The target is a PIN domain-containing protein from Bacteroidales.

Target sequence: MEIIVNDTNIFIDLHSIGLLDCLCELPYEIRTVDFVMAEISEPRQRGEMERLAAAGKIKVESFTPEELMEIVDEHSAVSGNLSIPDCSVCYYARKHGITLLTGDRQLRKYAEAEKLTVRGILFVFDELVAYSVVSSEVAAAKLKELYSINVRLPKSEIQRRIDLWDKAE

Starting binder sequence: NDEEEEEVEEILERIIERLLKRAGGIEDPEERERELEKLERYLAVFFRQYPGLRELFEAVFRRFLRQ

Backbone model:
């Protein structure tokens, strides 16, 4: 069983296209940190995350004072490109040897330089189809919807998946 | 106990001072204000874990302003 630490961008994107509950149906232990929860300011998004946490579908981790100091020290050593929540997610993923799930390019670059395994939202789509949590048709429709909201995603990788999933029967 | 609580408070005080010093070093007033708002959100996480931290934050913040 793979443990995935999720950042704010993944939760926001999945919520915006109605797939947040589906993420929690994957046979993974989904974890995040309290700093990530604190960054979610939109009330409906926060309410959904709190509901999933209360249901035990997402585990929200907190840090000891010593861990907080290490995170703050690490943040102080990093350029102004990464936030405290970014550093906390990397800290957790490194400490527990788990895959980091993020859509943030700067966070990905930092985490990969630290030898962490990093996955993005397209990995989530692939897994949802692979485990039959959503049909290929639904995945294609949702991926089109996501791209209309987030044009920074790699177009060729998106189009390849849409073409594949639209022709599946 | 009191000894363990004092050690926790010292660590948290140092954390608060570092975050305030970083935000206070920003020259652009609008950027500095945005960073202070972010800092408040992050500190709310600490407040939840350590209920006495609000008073500690206020004490540290007053010292920061006097510098």
């Amino acid at each position: 069983m793979e443990i995935i630490v999720n950042d704010t961008n993944i939760f926001i994107d999945l919520h915006s296209i109605g797939l947040l509950d589906c993420l929690c149906e994957l046979p993974y232990e989904i974890r995040t940190v309290d700093f990530v929860m604190a960054e979610i300011s939109e009330p409906r998004q926060r309410g959904e995350m709190e509901r999933l946490a209360a249901a035990g579908k997402i585990k929200v981790e907190s840090f000891t004072p010593e861990e907080l100091m290490e995170i703050v020290d690490e943040h102080s050593a990093v350029s102004g490109n990464l936030s405290i929540p970014d550093c906390s997610v990397c800290y957790y993923a490194r400490k527990h040897g788990i895959t980091l799930l993020t859509g943030d390019r700067q966070l990905r670059k930092y985490a990969e330089a630290e030898k962490l395994t990093v996955r993005g939202i397209l990995f989530v789509f692939d897994e949802l189809v692979a485990y039959s949590v959503v049909s290929s048709e639904v995945a294609a429709a949702k991926l089109k919807e996501l791209y209309s909201i987030n044009v920074r995603l790699p177009k060729s990788e998106i189009q390849r998946r849409i073409d594949l999933w639209d022709k599946a029967e | 106990n009191d000894e363990e609580e004092e050690e926790v408070e010292e660590i948290l005080e140092r954390i608060i001072e570092r975050l305030l010093k970083r935000a206070g070093g920003i020259e652009d007033p609008e950027e500095r204000e945005r960073e202070l708002e972010k800092l408040e959100r992050y500190l709310a996480v600490f407040f939840r874990q350590y209920p006495g931290l609000r008073e500690l934050f206020e004490a540290v913040f007053r010292r920061f302003l006097r510098q």

The structures and binding effects described here, however plausible, were computed and never measured.

The first step was Y42H/F46N/Q49I, in the binder's second helix. Tyr42 lay against the target's Phe35, Ile84 and Pro85, Phe46 against its Phe35 and Leu68, and Gln49 only grazed its Asp34, Ser62 and Phe63. Predicted affinity turned out lower, and the starting design remained the template. The variant could not be placed with confidence. Putting more polar side chains against a hydrophobic patch may have been costly, but no single substitution can be blamed.

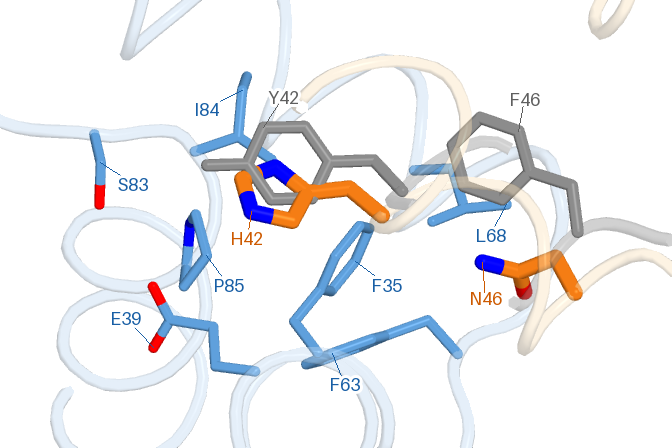
Y42H and F46N near the target's Phe35, Leu68, Ile84 and Pro85, with old side chains gray, new ones orange and target residues blue. Throughout, dashed lines are the polar contacts of just the one model drawn; a bond that most other predictions lack is treated as absent in the text.

Next came R18K in the first helix, where Arg18 rested on the target's Val72 and formed a salt bridge with its Asp73. The computed effect on affinity was beneficial, and Lys18 entered the template. Lysine kept both interactions, as suits an aliphatic stem ending in a positive charge, while the binder's Arg14 lost touch with the target's Met69. These contacts do not explain the gain.

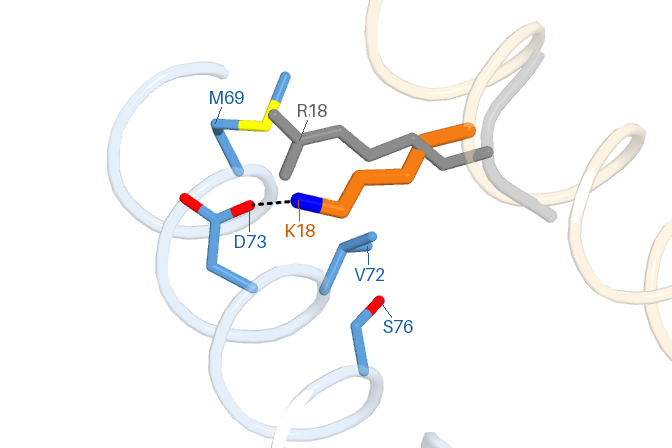
R18K beside the target's Val72 and Asp73.

I11Q altered a first-helix isoleucine that packed against the target's Pro65 and Glu66. From what the model said, it likely diminished binding, and it was dropped. No reliable pose emerged. An amide is probably a poor replacement for branched hydrocarbon against a proline ring.

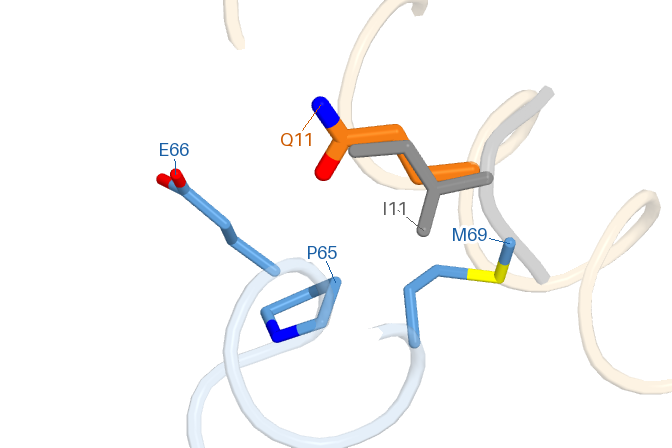
I11Q with the target's Pro65, Glu66 and Met69.

I11E replaced the same isoleucine, still lying on the target's Pro65 and Glu66. With it in place, predicted binding was far weaker than for the template, which kept Ile11. Again the pose was uncertain. Besides sacrificing nonpolar packing, glutamate would bring a negative charge close to Glu66, which may be why it fared worse than glutamine.

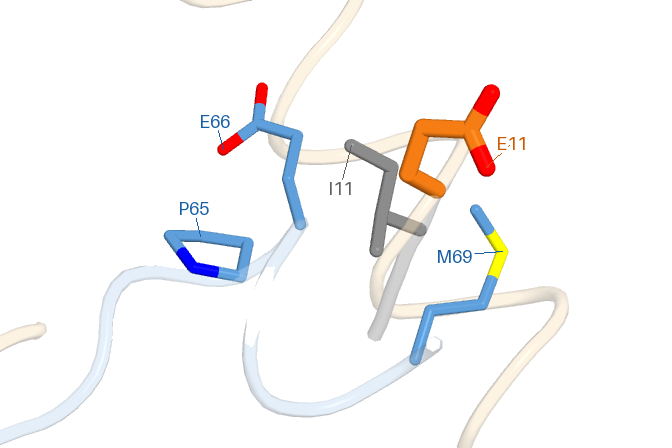
I11E with the target's Pro65, Glu66 and Met69.

F46L returned to the second helix and the ring that contacted the target's Phe35 and Leu68. According to the prediction, it made the binder better at holding the target, and it was adopted. Leu46 retained only the Leu68 contact, but the binder's Leu19 now packed on the target's Ile84, and its Gln49 hydrogen-bonded to the backbone of the target's Phe63. A smaller hydrophobic residue perhaps let the helices settle more closely.

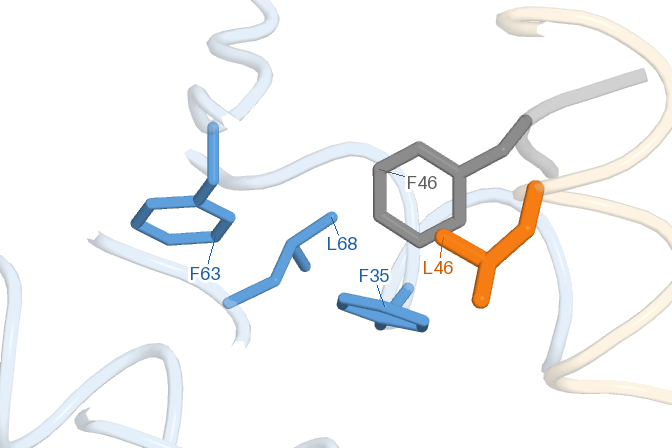
F46L among the target's Phe35, Phe63 and Leu68.

I15Q/V45L/Y50D touched both helices and the loop after the second. Ile15 sat on the target's Leu68 and Met69, and Val45 on its Asp34 and Phe35, while Tyr50 covered its Pro65 and hydrogen-bonded to its Phe63 backbone. Predicted affinity came out much lower, so the template stood. No dependable complex was obtained. Polar groups at 15 and 50 would be ill suited to these nonpolar surfaces, though the bulkier Leu45 may also have contributed.

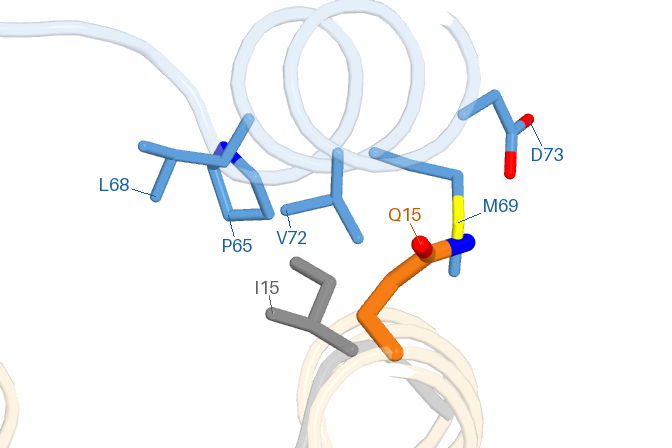
I15Q, laid onto the earlier design's pose, near the target's Leu68 and Met69.

I11A shortened the side chain that met the target's Pro65 and Glu66. The expected effect was detrimental, and it was not kept. Ala11 merely brushed the target's Pro65 and Met69. Farther along the helix, the binder's Lys18 lost its packing on the target's Asp73, and Leu19 its packing on the target's Val72. Taken with the glutamine and glutamate results, this suggested that position 11 needs bulk as well as nonpolar character.

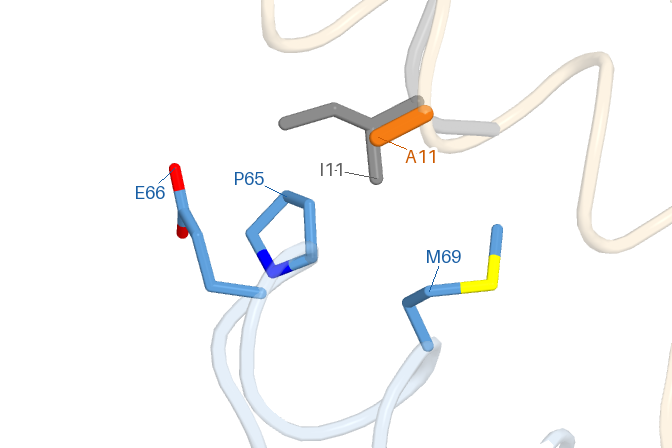
I11A with the target's Pro65, Glu66 and Met69.

In R22N/Y50L, the outgoing first-helix Arg22 had lain against the target's His75, hydrogen-bonding to its side chain and backbone, and Tyr50 had engaged the target's Pro65 and Phe63 backbone. The model indicated that the pair likely diminished binding greatly, and both were discarded. The binder had no well-defined placement. Asparagine may be too short to cover His75, and leucine lacks a flat face for Pro65, but the effects cannot be separated.

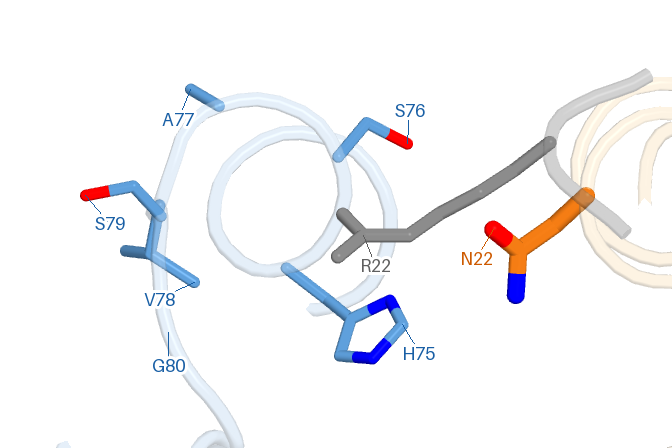
R22N near the target's His75 and Ser76.

E7R/Y42D paired a first-helix glutamate that made no steady target contact with the tyrosine on the target's Phe35, Ile84 and Pro85. With these substitutions in place, modelled binding was stronger, and both joined the template. Arg7 formed a salt bridge with the target's Glu66, and Asp42 still touched Phe35 and Ile84. The binder's Ile15 also reached the target's Val72, and its Arg41 the target's Ala38 and Glu39. Reversing a charge near Glu66 is an attractive explanation, although Asp42 may have played a part. Evidently position 42 did not require a ring.

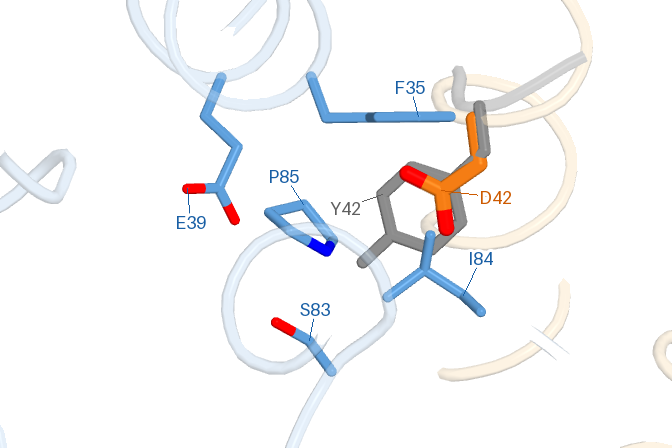
Y42D beside the target's Phe35, Ile84 and Pro85.

I11V/R22E trimmed the isoleucine on the target's Pro65 and Glu66 and replaced the arginine bonded to its His75. The prediction made this binder much worse at holding the target, and the template was unchanged. No trustworthy pose was found. Valine may be too small, as alanine seemed to be, and glutamate could neither donate arginine's hydrogen bonds nor cover the histidine as broadly. Either could account for the loss.

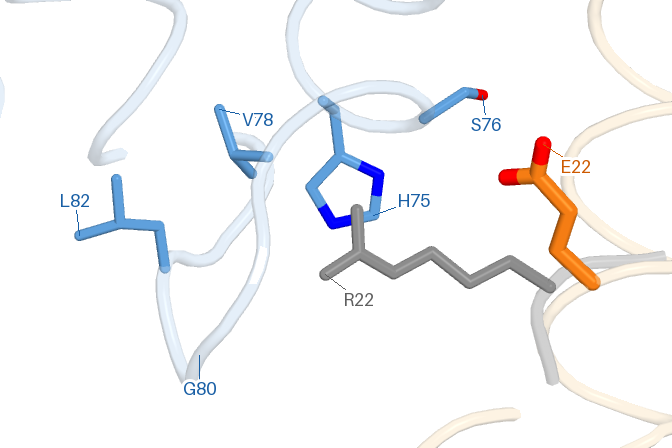
R22E, laid onto the earlier design's pose, near the target's His75 and Ser76.

D42K/L46Y changed second-helix neighbours, Asp42 on the target's Phe35 and Ile84, and Leu46 on its Leu68. Computed affinity turned out far lower, and neither was retained. The model could not settle on a binding mode. Tyrosine would restore the bulk whose removal had helped at 46 and add a hydroxyl in nonpolar surroundings, though the charge reversal at 42 might matter as much.

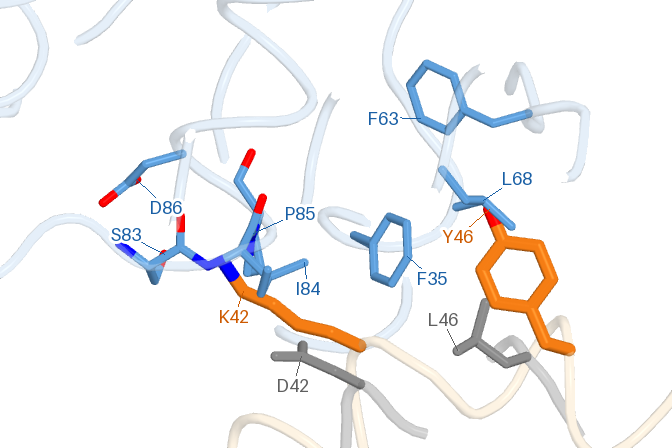
L46Y and D42K, laid onto the earlier design's pose, near the target's Phe35, Leu68 and Ile84.

V8N/L19M lay in the first helix, where Val8 touched the target's Pro65 and Leu19 its Val72 and Ile84. The predicted effect was beneficial, and the variant became the template. Asn8 stayed on Pro65, now joined by the binder's Leu12. Met19 contacted only Val72, which the binder's Ile15 no longer reached. The helix may have reseated a little, but the contacts offer no clear reason for the gain.

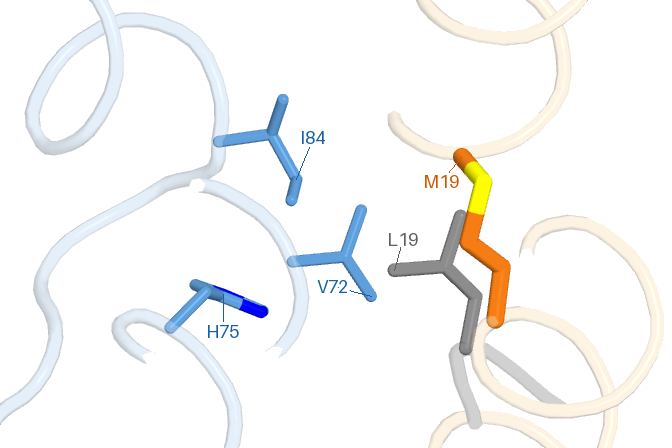
L19M with the target's Val72, His75 and Ile84.

D42N/Q49G neutralized the aspartate on the target's Phe35 and Ile84 and removed the glutamine bonded to its Phe63 backbone. From what the model said, this likely weakened binding, so the template was left alone. Asn42 kept the same partners, whereas Gly49 made no lasting contact. The missing hydrogen bond and glycine's poor helix propensity are plausible causes, but the lost charge cannot be excluded.

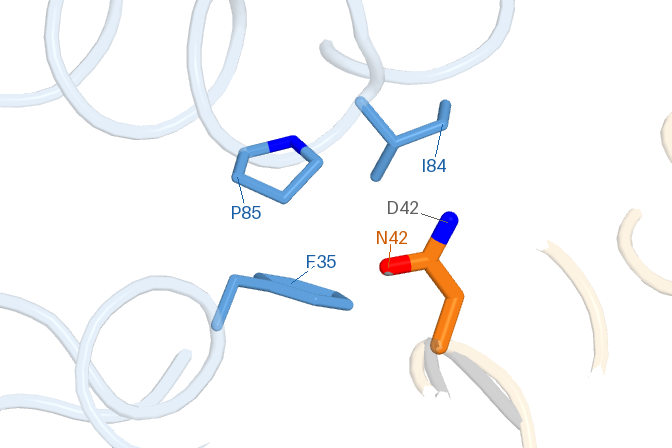
D42N beside the target's Phe35, Ile84 and Pro85.

I15V/Y50F took a methyl group from the residue on the target's Leu68 and Met69, and a hydroxyl from the one on its Pro65. With both in place, binding was predicted to be stronger, and they were carried forward. Val15 kept its partners and added the target's Val72, Phe50 spanned Pro65 and Leu68, and the binder's Met19 reached the target's Ile84. Slightly smaller, wholly nonpolar side chains apparently allowed a snugger fit.

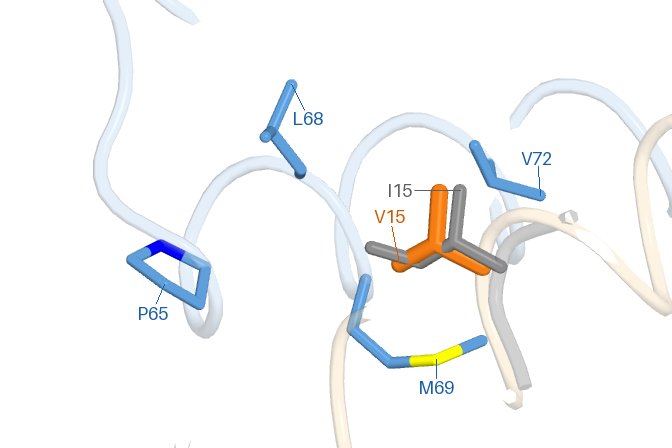
I15V among the target's Pro65, Leu68, Met69 and Val72.

R22F/F50W replaced the arginine that packed on the target's His75 and bonded to its backbone, and enlarged the ring on its Pro65 and Leu68. According to the prediction, the binder held the target about as well as before, and the template stayed. Phe22 lay on the target's His75 and Ser76, while Trp50 kept phenylalanine's partners. Aromatic packing may have compensated for the hydrogen bond, although opposing effects could also have cancelled.

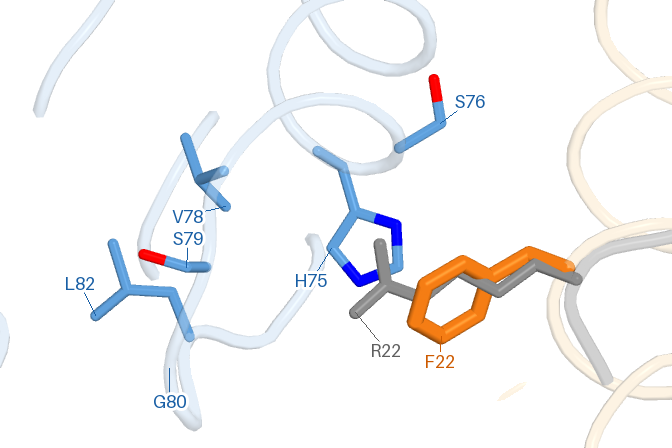
R22F near the target's His75 and Ser76.

E9R/R22F/A59E combined the same replacement of the arginine on the target's His75 with substitutions at first-helix Glu9 and third-helix Ala59, neither in steady contact with the target. Predicted affinity turned out higher, and all three passed into the template. Phe22 packed on His75, while Arg9 and Glu59 stayed clear of the interface. The benefit could have come from the ring or indirectly from the binder's altered charges; the contacts do not say which.

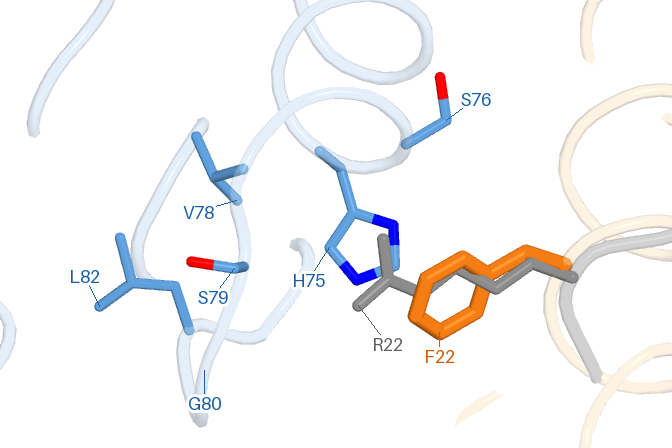
R22F with the target's His75, Ser76 and Leu82.

L12V/K18L/F22R ran along the first helix. Leu12 touched the target's Pro65, Lys18 lay on its Val72 and Asp73, forming a salt bridge with the latter, and Phe22 covered its His75. The computed effect was strongly detrimental, and the variant was set aside. It yielded no convincing pose. Since arginine had served at 22 before, suspicion falls more on the lost salt bridge or the shorter, less helix-friendly Val12.

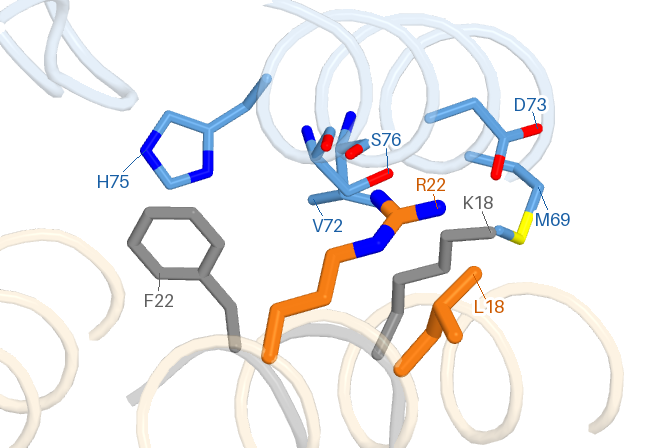
K18L and F22R, laid onto the earlier design's pose, near the target's Val72, Asp73 and His75.

The best design was therefore the template carrying E7R/V8N/E9R/I15V/R18K/L19M/R22F/Y42D/F46L/Y50F/A59E. It had a confidently modelled interface and was predicted to bind far better than the start.

Final binder sequence: NDEEEERNREILERVIEKMLKFAGGIEDPEERERELEKLERDLAVLFRQFPGLRELFEEVFRRFLRQ

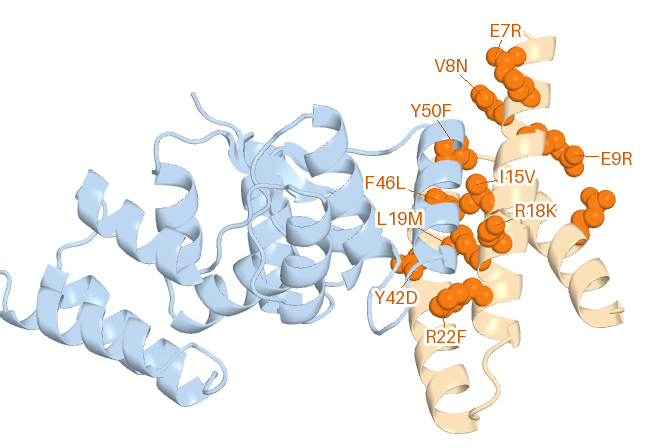
The whole final complex, with the target pale blue, the binder pale orange and side chains that differ from the start as orange spheres.

For this target, the predictions favored nonpolar side chains of well-matched size along its Pro65, Leu68, Met69 and Val72. On the binder's first helix, that meant isoleucine at 11, where every replacement tried fared worse, with Leu12, Val15 and Met19 alongside. They favored a positive charge at 18, preferably lysine, for the target's Asp73, and phenylalanine or arginine at 22 for its His75. Arg7 arrived in an improved variant, but its salt bridge to the target's Glu66 was not evident in the final model.

On the second helix, the preferred arrangement put Val45 and Leu46 against the target's Phe35, with Leu46 also on its Leu68. Arg41 met the target's Ala38 and Glu39, Asp42 sufficed beside its Phe35 and Ile84, and Gln49 bonded to its Phe63 backbone. Loop position 50 suited an aromatic ring over the target's Pro65. The clearest things to avoid were polar, acidic or undersized residues at 11. Less certainly, since they were tried only in combination, the predictions disfavored glutamine at 15, loss of the charge at 18, asparagine or glutamate at 22, lysine at 42, asparagine or tyrosine at 46, and loss of the glutamine at 49 or the ring at 50.